# Shaping a Minibinder Against a Bacterial PAS Domain

The binder covers a surface where helices, loops and strands meet on a PAS domain-containing protein from a Rhodospirillaceae bacterium. Leucines and prolines make much of this patch nonpolar, while arginines, an aspartate and an asparagine offer polar partners.

Target sequence: MVTAKVFDVDVDDALRQTLDYWRRLCGQRRMPARKDLNPADIPRLLPKLMLAEVANPTAKTGPNSHAGNATASALVQAPQFRFRLVGTEVTGQFGTELTGLRLSEVDYGAQADAVAALYRRVLDCGEPQFARIDFTLGPGLPVQMEHLLLPLSDDGSHVNMILAVLHCQ

Starting binder, 73 residues: ESEEERKKEFKKIAEKMKEEVLKKYGIDDEELEKEMEEFVEKLGKIPVDLKEFKRSLKVFLAFQDLEFEELLQ

Predicted complex (target, then binder):
């Protein structure tokens, strides 16, 4: 049996535990719903978590449901992400509160496109995504942050939230 | 530090912060009290320090804020 791997390298246990939790919530579904999360089930993980709301989610339809129209949609609207919850450890790493900000409003510096691409990939494929991204947060030393992004769906087809877990090395 | 000593200290802190949240929303929420007791019980079984407990508790309460917003729409 072929199993899709999310991590090609050794990662912090927080990422593995969160992925395992997300998979348990899935059961037979592709993705759990936001309401399936129970923070009392994962109390030690909470400081490392974020929830991002997807603005303008689209229902999944057949492939290429509007030929010619797909290009126009890409030019007129891009998905937006807004942070609805940011764990206290994440706040400490960024040195500012991110809750309420759009992804585009966070100062990722030179890595802004890489972060946006990671969030976009979760939305596009509906599968867990992992990346290690090196940041320079403010005037300090560079830090490497491990990102695991996990799709959530209220209807089983359309990604409407993303659960992220971050670990700073 | 014994598990019982950790749980007792954690319960005191959780009760204070719970009261602040309930006052903010002006409601009596039995489900929040039940979930808070479960949260304190689970963290009290782990040898975590007070700083780690407070960091997790803040996020636990942020989840409750989000759930309340979702119910109100």
């Amino acid at each position: 049996m072929v199993t899709a791997k999310v991590f090609d390298v050794d990662v912090d246990d927080a990422l593995r535990q969160t992925l395992d939790y997300w998979r348990r919530l899935c059961g037979q579904r592709r993705m759990p719903a936001r309401k399936d999360l129970n923070p009392a089930d994962i109390p030690r993980l909470l400081p490392k978590l974020m929830l991002a709301e997807v603005a303008n989610p689209t229902a999944k339809t057949g492939p290429n449901s509007h030929a010619g129209n797909a290009t126009a949609s890409a030019l007129v609207q891009a998905p937006q992400f807004r942070f609805r919850l940011v764990g206290t450890e994440v706040t400490g790493q960024f040195g500012t509160e991110l809750t309420g900000l759009r992804l585009s409003e966070v100062d990722y510096g030179a890595q802004a496109d890489a972060v946006a691409a990671l969030y976009r990939r979760v939305l596009d494929c509906g599968e867990p995504q992992f990346a290690r991204i090196d940041f320079t947060l403010g005037p300090g030393l560079p830090v490497q942050m491990e990102h695991l992004l996990l799709p959530l769906s209220d209807d089983g087809s359309h990604v409407n939230m993303i659960l992220a877990v971050l670990h700073c090395q | 530090e014994s598990e019982e000593e950790r749980k007792k200290e954690f319960k005191k802190i959780a009760e204070k912060m719970k009261e602040e949240v309930l006052k903010k929303y002006g409601i009596d929420d039995e489900e929040l009290e039940k979930e808070m007791e479960e949260f304190v019980e689970k963290l009290g079984k782990i040898p975590v320090d007070l700083k780690e407990f407070k960091r997790s508790l803040k996020v636990f309460l942020a989840f409750q804020d989000l759930e309340f917003e979702e119910l109100l729409q």

The binder meets the target through its second and third helices and the loop between them. All structures here are computed, and every effect on binding comes from calculation rather than experiment. Each trial mutates the working design, meaning the best binder so far.

## 1. K42F and F60L

Incorporating K42F and F60L is predicted to reduce affinity sharply. Binder Lys42 hydrogen-bonds to the backbone of target Ala40 and pairs with target Asp41, while binder Phe60 rests against target Pro39 and Ala40. The variant cannot be placed reliably, so lost polar bonds and thinner packing are only plausible causes.

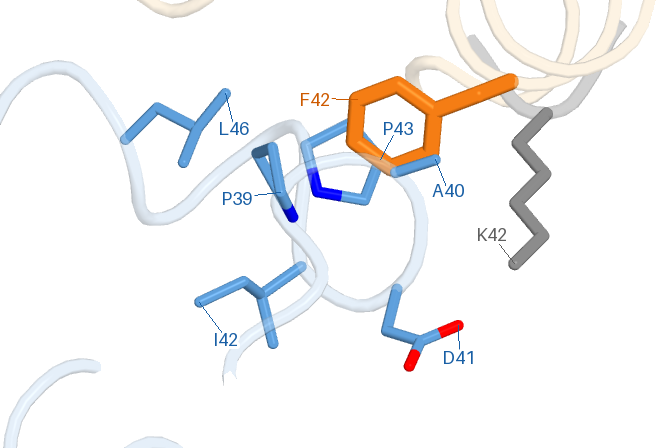
K42F overlaid on the earlier pose, with the old side chain gray, the new one orange, and target Pro39, Ala40, Asp41, Ile42, Pro43 and Leu46 blue. These views use one predicted model apiece and draw its polar contacts as dashes; a bond that most other predictions lack is treated as absent in the text.

## 2. E38R and S56G

E38R and S56G, placed in the working design, shift modelled binding very unfavorably. Arginine removes the like-charge pairing of binder Glu38 with target Asp41, but glycine lacks the hydroxyl that binder Ser56 can offer the backbone of target Pro43, and may loosen the third helix. No dependable pose emerges to clarify either effect.

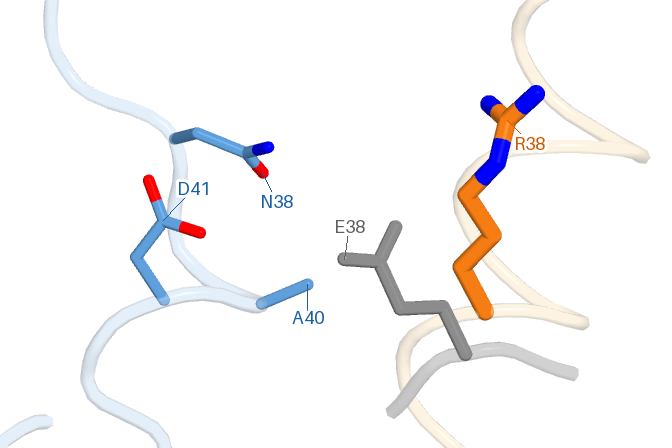
E38R overlaid on the earlier pose, near target Asn38, Ala40 and Asp41.

## 3. L43R and F63L

Predicted binding by the L43R and F63L variant falls far behind that of the working design. Binder Leu43 touches target Pro43, and binder Phe63 sits among target Leu37, Pro39, Leu46, Leu49, Leu51 and Leu85. The new arrangement is uncertain, but added charge and lost bulk may both suit these nonpolar sites poorly.

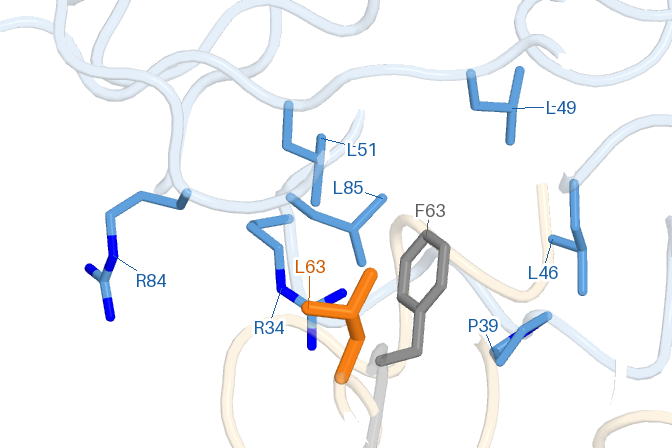
F63L overlaid on the earlier pose, with target Arg34, Pro39, Leu46, Leu49, Leu51, Arg84 and Leu85.

## 4. R55M and K58E

Per the model, R55M with K58E probably impairs recognition severely. Binder Arg55 and Lys58, on the third helix, both lie against target Thr88. Two positive charges disappear, but without a trustworthy pose the contacts cannot explain the decline.

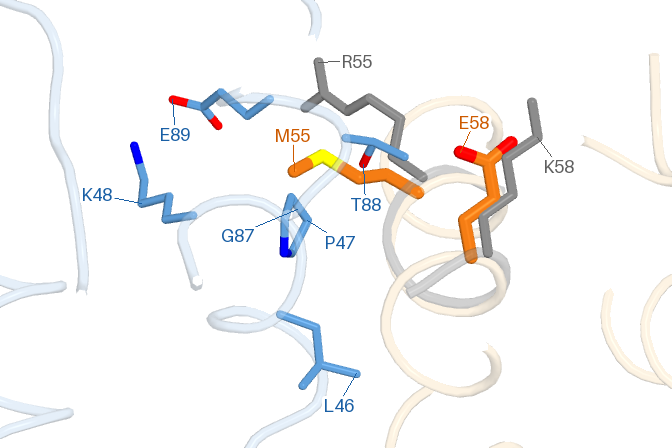
R55M and K58E overlaid on the earlier pose, with target Leu46, Pro47, Lys48, Gly87, Thr88 and Glu89.

## 5. K42Y and S56A

If K42Y and S56A are introduced, the computed verdict is a large impairment. Tyrosine cannot form the salt bridge to target Asp41, and alanine, though well suited to helices, has no hydroxyl for the backbone of target Pro43. Either loss could matter, but the variant's position is unresolved.

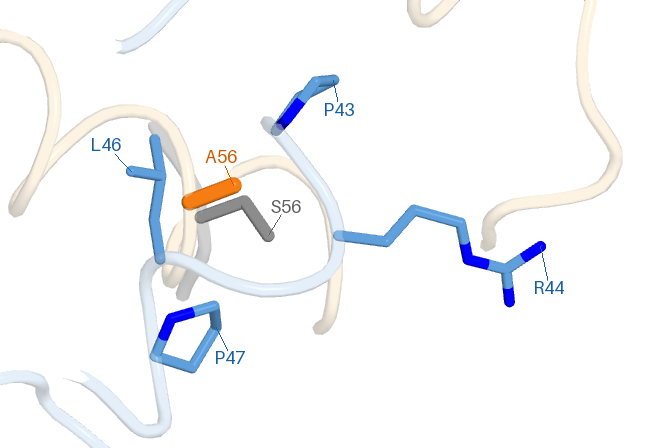
S56A beside target Pro43, Arg44, Leu46 and Pro47.

## 6. E52Q and L66F

Introducing E52Q and L66F is expected to lower affinity greatly. Binder Glu52 forms a salt bridge with target Arg44, and binder Leu66 leans on target Arg84, whereas neither replacement holds a steady contact. Binder Val48 also leaves target Arg44, and contacts with target Thr88 thin out, suggesting a wider disturbance.

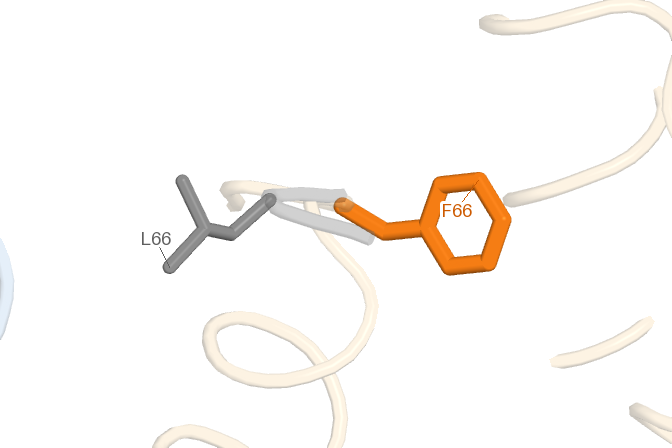
L66F, with the earlier binder overlaid on the new pose.

## 7. E52Y and E70D

Together, E52Y and E70D move predicted binding steeply downward. Binder Glu52 and Glu70 pair with target Arg44 and Arg34, respectively. Tyrosine removes one charge and aspartate shortens the other's reach, which may undermine both bridges, although no credible pose confirms this.

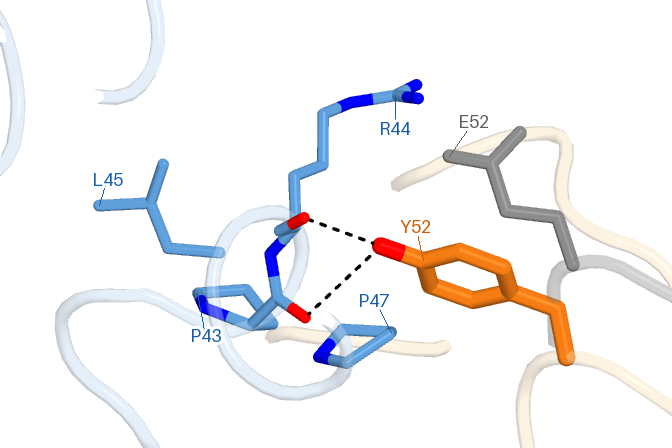
E52Y near target Pro43, Arg44, Leu45 and Pro47.

## 8. F63W

Modelled binding by the F63W variant surpasses that of the working design, until now the starting sequence. Binder Trp63 keeps the contacts with target Leu37, Pro39, Leu46, Leu51 and Leu85, but not Leu49. Binder Leu66 gains contact with target Arg34, while binder Ala62 parts from target Leu85. The larger indole ring probably covers this nonpolar hollow more fully. F63W is carried forward.

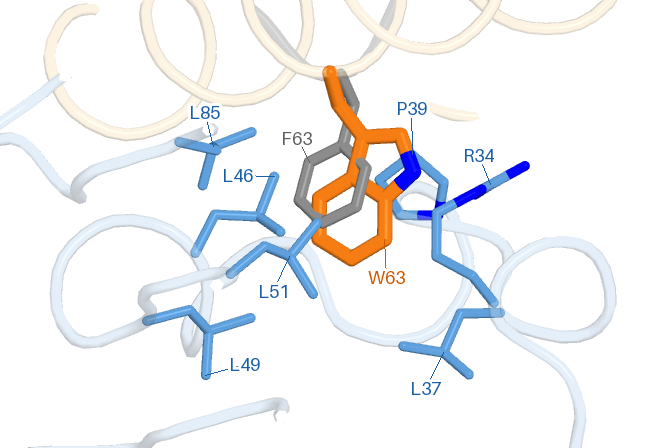
F63W among target Arg34, Leu37, Pro39, Leu46, Leu49, Leu51 and Leu85.

## 9. E52Q and V59F

The model suggests that E52Q with V59F badly impairs recognition. Binder Val59 nestles against target Leu46, Leu85, Gly87 and Thr88, where a phenyl ring may not fit. Glutamine again removes a charge facing target Arg44, and with no reliable pose the two effects cannot be separated.

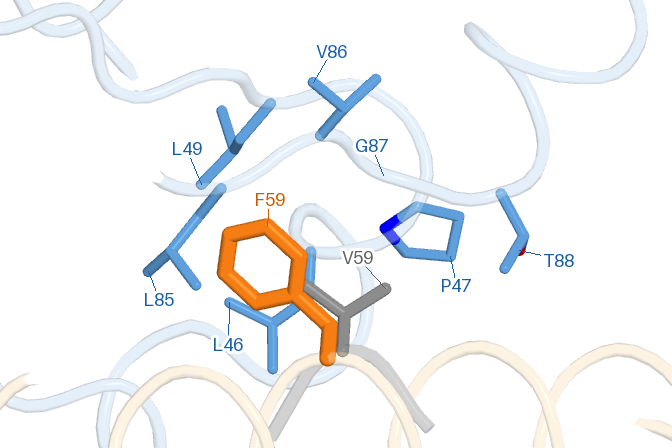
V59F with target Leu46, Pro47, Leu49, Leu85, Val86, Gly87 and Thr88.

## 10. V21T and E35R

With V21T and E35R, the forecast for binding is improvement. Binder Glu35, on the second helix, only grazes target Asn38 and Ala40, whereas arginine lies against that asparagine and hydrogen-bonds to it. Binder Glu38 now bonds to it too, and binder Lys42 and Leu43 gain packing against target Pro43 and Arg44, respectively. Binder position 21, on the first helix, has no lasting target contact either way, so E35R is the likelier contributor, though it is not tested alone. Both mutations are kept.

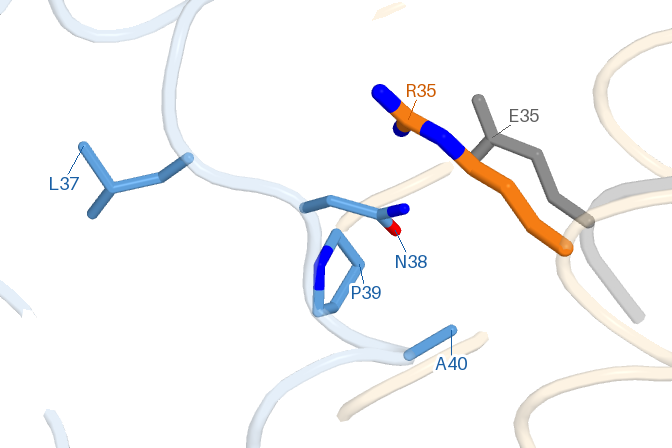
E35R beside target Leu37, Asn38, Pro39 and Ala40.

## 11. E38P and E70Q

Incorporating E38P and E70Q is predicted to reduce affinity. Binder Pro38 touches target Ala40, but the hydrogen bonds from binder positions 35 and 38 to target Asn38 vanish, perhaps partly because proline strains the helix. Binder Gln70 offers target Arg34 only a hydrogen bond in place of a salt bridge.

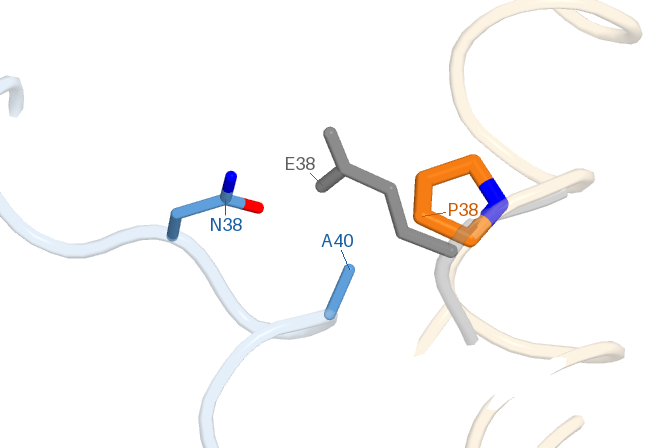
E38P near target Asn38 and Ala40.

## 12. K42L and R55L

K42L and R55L, placed in the working design, shift computed binding unfavorably. Binder Leu42 rests on target Ala40 and Pro43 but lacks lysine's polar bonds, and the neighboring hydrogen bonds to target Asn38 also disappear. Binder Leu55 retains its backbone bond to target Thr88 and adds contact with target Pro47. The extra nonpolar packing apparently fails to repay the polar losses.

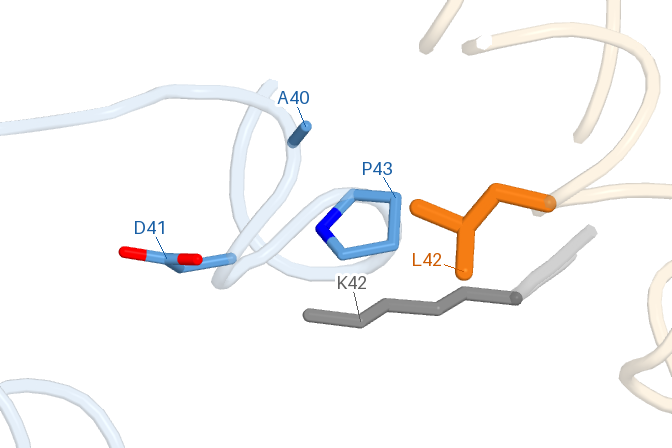
K42L with target Ala40, Asp41 and Pro43.

## 13. E38Q and I46E

The E38Q and I46E variant is predicted to bind better than the working design. Binder Gln38 keeps the hydrogen bond to target Asn38 and adds bonds to target Asp41 and the Ala40 backbone, so a neutral amide turns a likely repulsion into an attraction. In the loop, binder Glu46 lies against target Arg44, as isoleucine does, and adds a salt bridge. Binder Lys42 exchanges its salt bridge with target Asp41 for a bond to that residue's backbone. Either mutation may contribute, and both are carried forward.

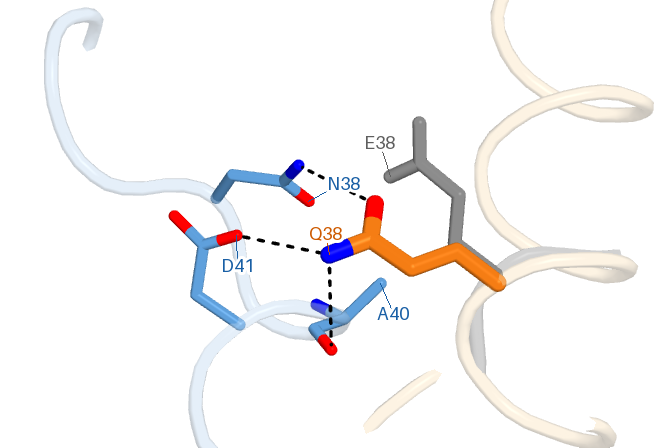
E38Q beside target Asn38, Ala40 and Asp41.

## 14. L43A and V48L

Per the model, L43A with V48L probably weakens recognition greatly. Binder Leu43 spans target Pro43 and Arg44, whereas alanine reaches only the proline. Binder Leu48 still touches target Arg44. Despite new contacts from binder Lys42 and Glu46, binder Gln38 loses its bonds to target Asn38 and Ala40, suggesting that the second helix settles differently.

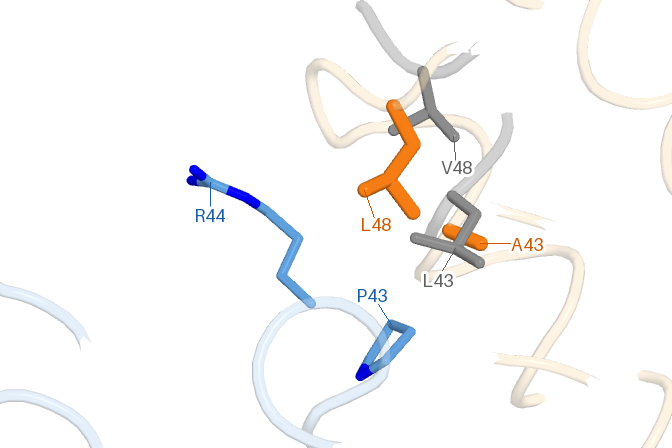
L43A and V48L near target Pro43 and Arg44.

## 15. K42N

If K42N is introduced, the computed verdict is impairment. Binder Asn42 still touches target Pro43, but bonds to the target backbone at Ala40 instead of Asp41. Binder Gln38 loses its own bond to target Ala40, so the shorter side chain may compete with its neighbor.

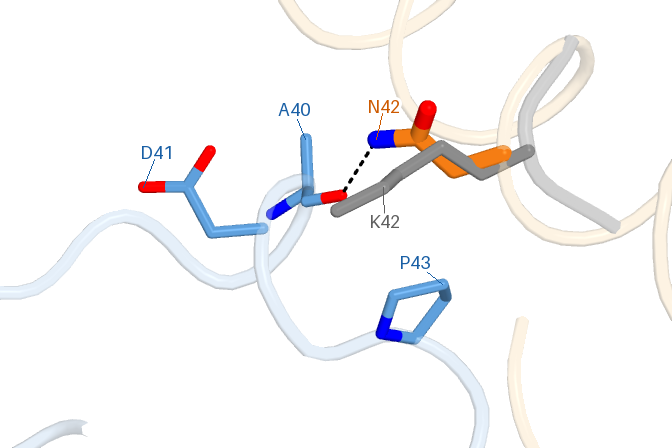
K42N with target Ala40, Asp41 and Pro43.

## 16. R55N

Introducing R55N is expected to lower affinity. Binder Asn55 still touches target Thr88, but its backbone hydrogen bond is gone, and binder Val59 loses contact with the same threonine. Asparagine, a poor helix former, may alter the local backbone geometry.

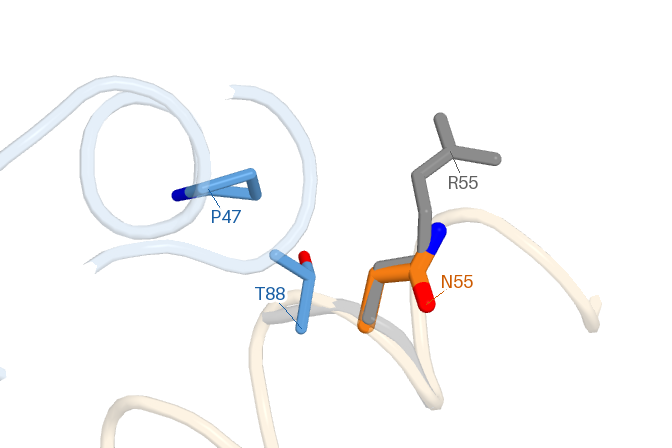
R55N beside target Pro47 and Thr88.

## 17. E67D

E67D shifts predicted binding unfavorably. In the working design, binder Glu67 on the third helix both lies along target Arg34 and forms a salt bridge with it. Aspartate keeps the bridge but loses the packing, suggesting that length matters here as well as charge.

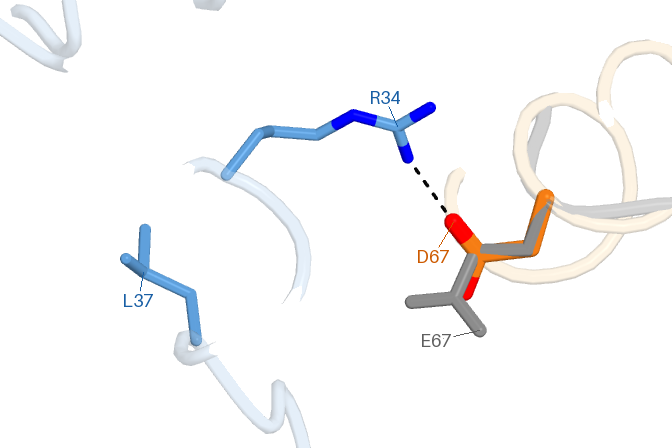
E67D near target Arg34 and Leu37.

## The final design and what the target favors

The best design carries V21T, E35R, E38Q, I46E and F63W. It is predicted to bind far better than the starting binder, and its interface is modelled with confidence.

Final sequence: ESEEERKKEFKKIAEKMKEETLKKYGIDDEELEKRMEQFVEKLGKEPVDLKEFKRSLKVFLAWQDLEFEELLQ

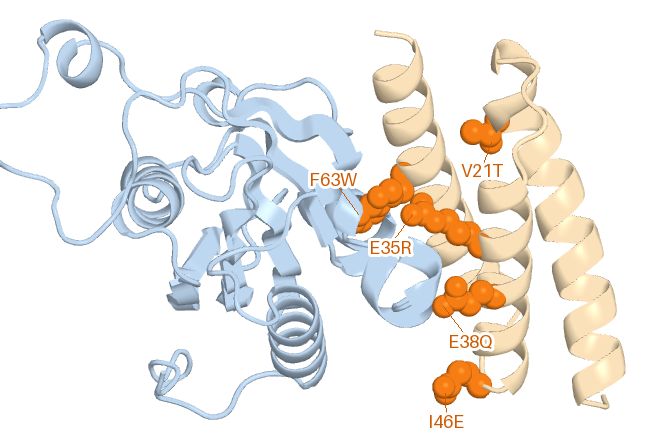
The final complex, with the target pale blue, the binder pale orange, and side chains that differ from the start as orange spheres.

The predictions favor a nonpolar center on the binder's third helix, with a large aromatic at position 63, flanked by Val59 and Phe60, covering the target's leucines and Pro39. Binder Trp63 is the only gain traced to a single mutation, and preferences drawn from paired mutations are more tentative.

Around this center, they favor glutamates facing the target's arginines: binder positions 46 and 52 for Arg44, 67 and 70 for Arg34, and the untested 69 for Arg84. On the second helix, binder Arg35, Gln38 and Lys42 supply long hydrogen-bond donors for target Asn38, Ala40 and Asp41. Binder Leu43 provides nonpolar bulk over target Pro43 and Arg44, binder Ser56 bonds to that proline's backbone, and binder Arg55 is best retained beside target Thr88.

The predictions disfavor replacing binder Lys42 or Arg55 and shortening Glu67. Less directly, they also count against neutralizing the bridging glutamates, shrinking binder positions 43 or 63, enlarging position 59, removing the hydroxyl at 56, and placing proline at 38.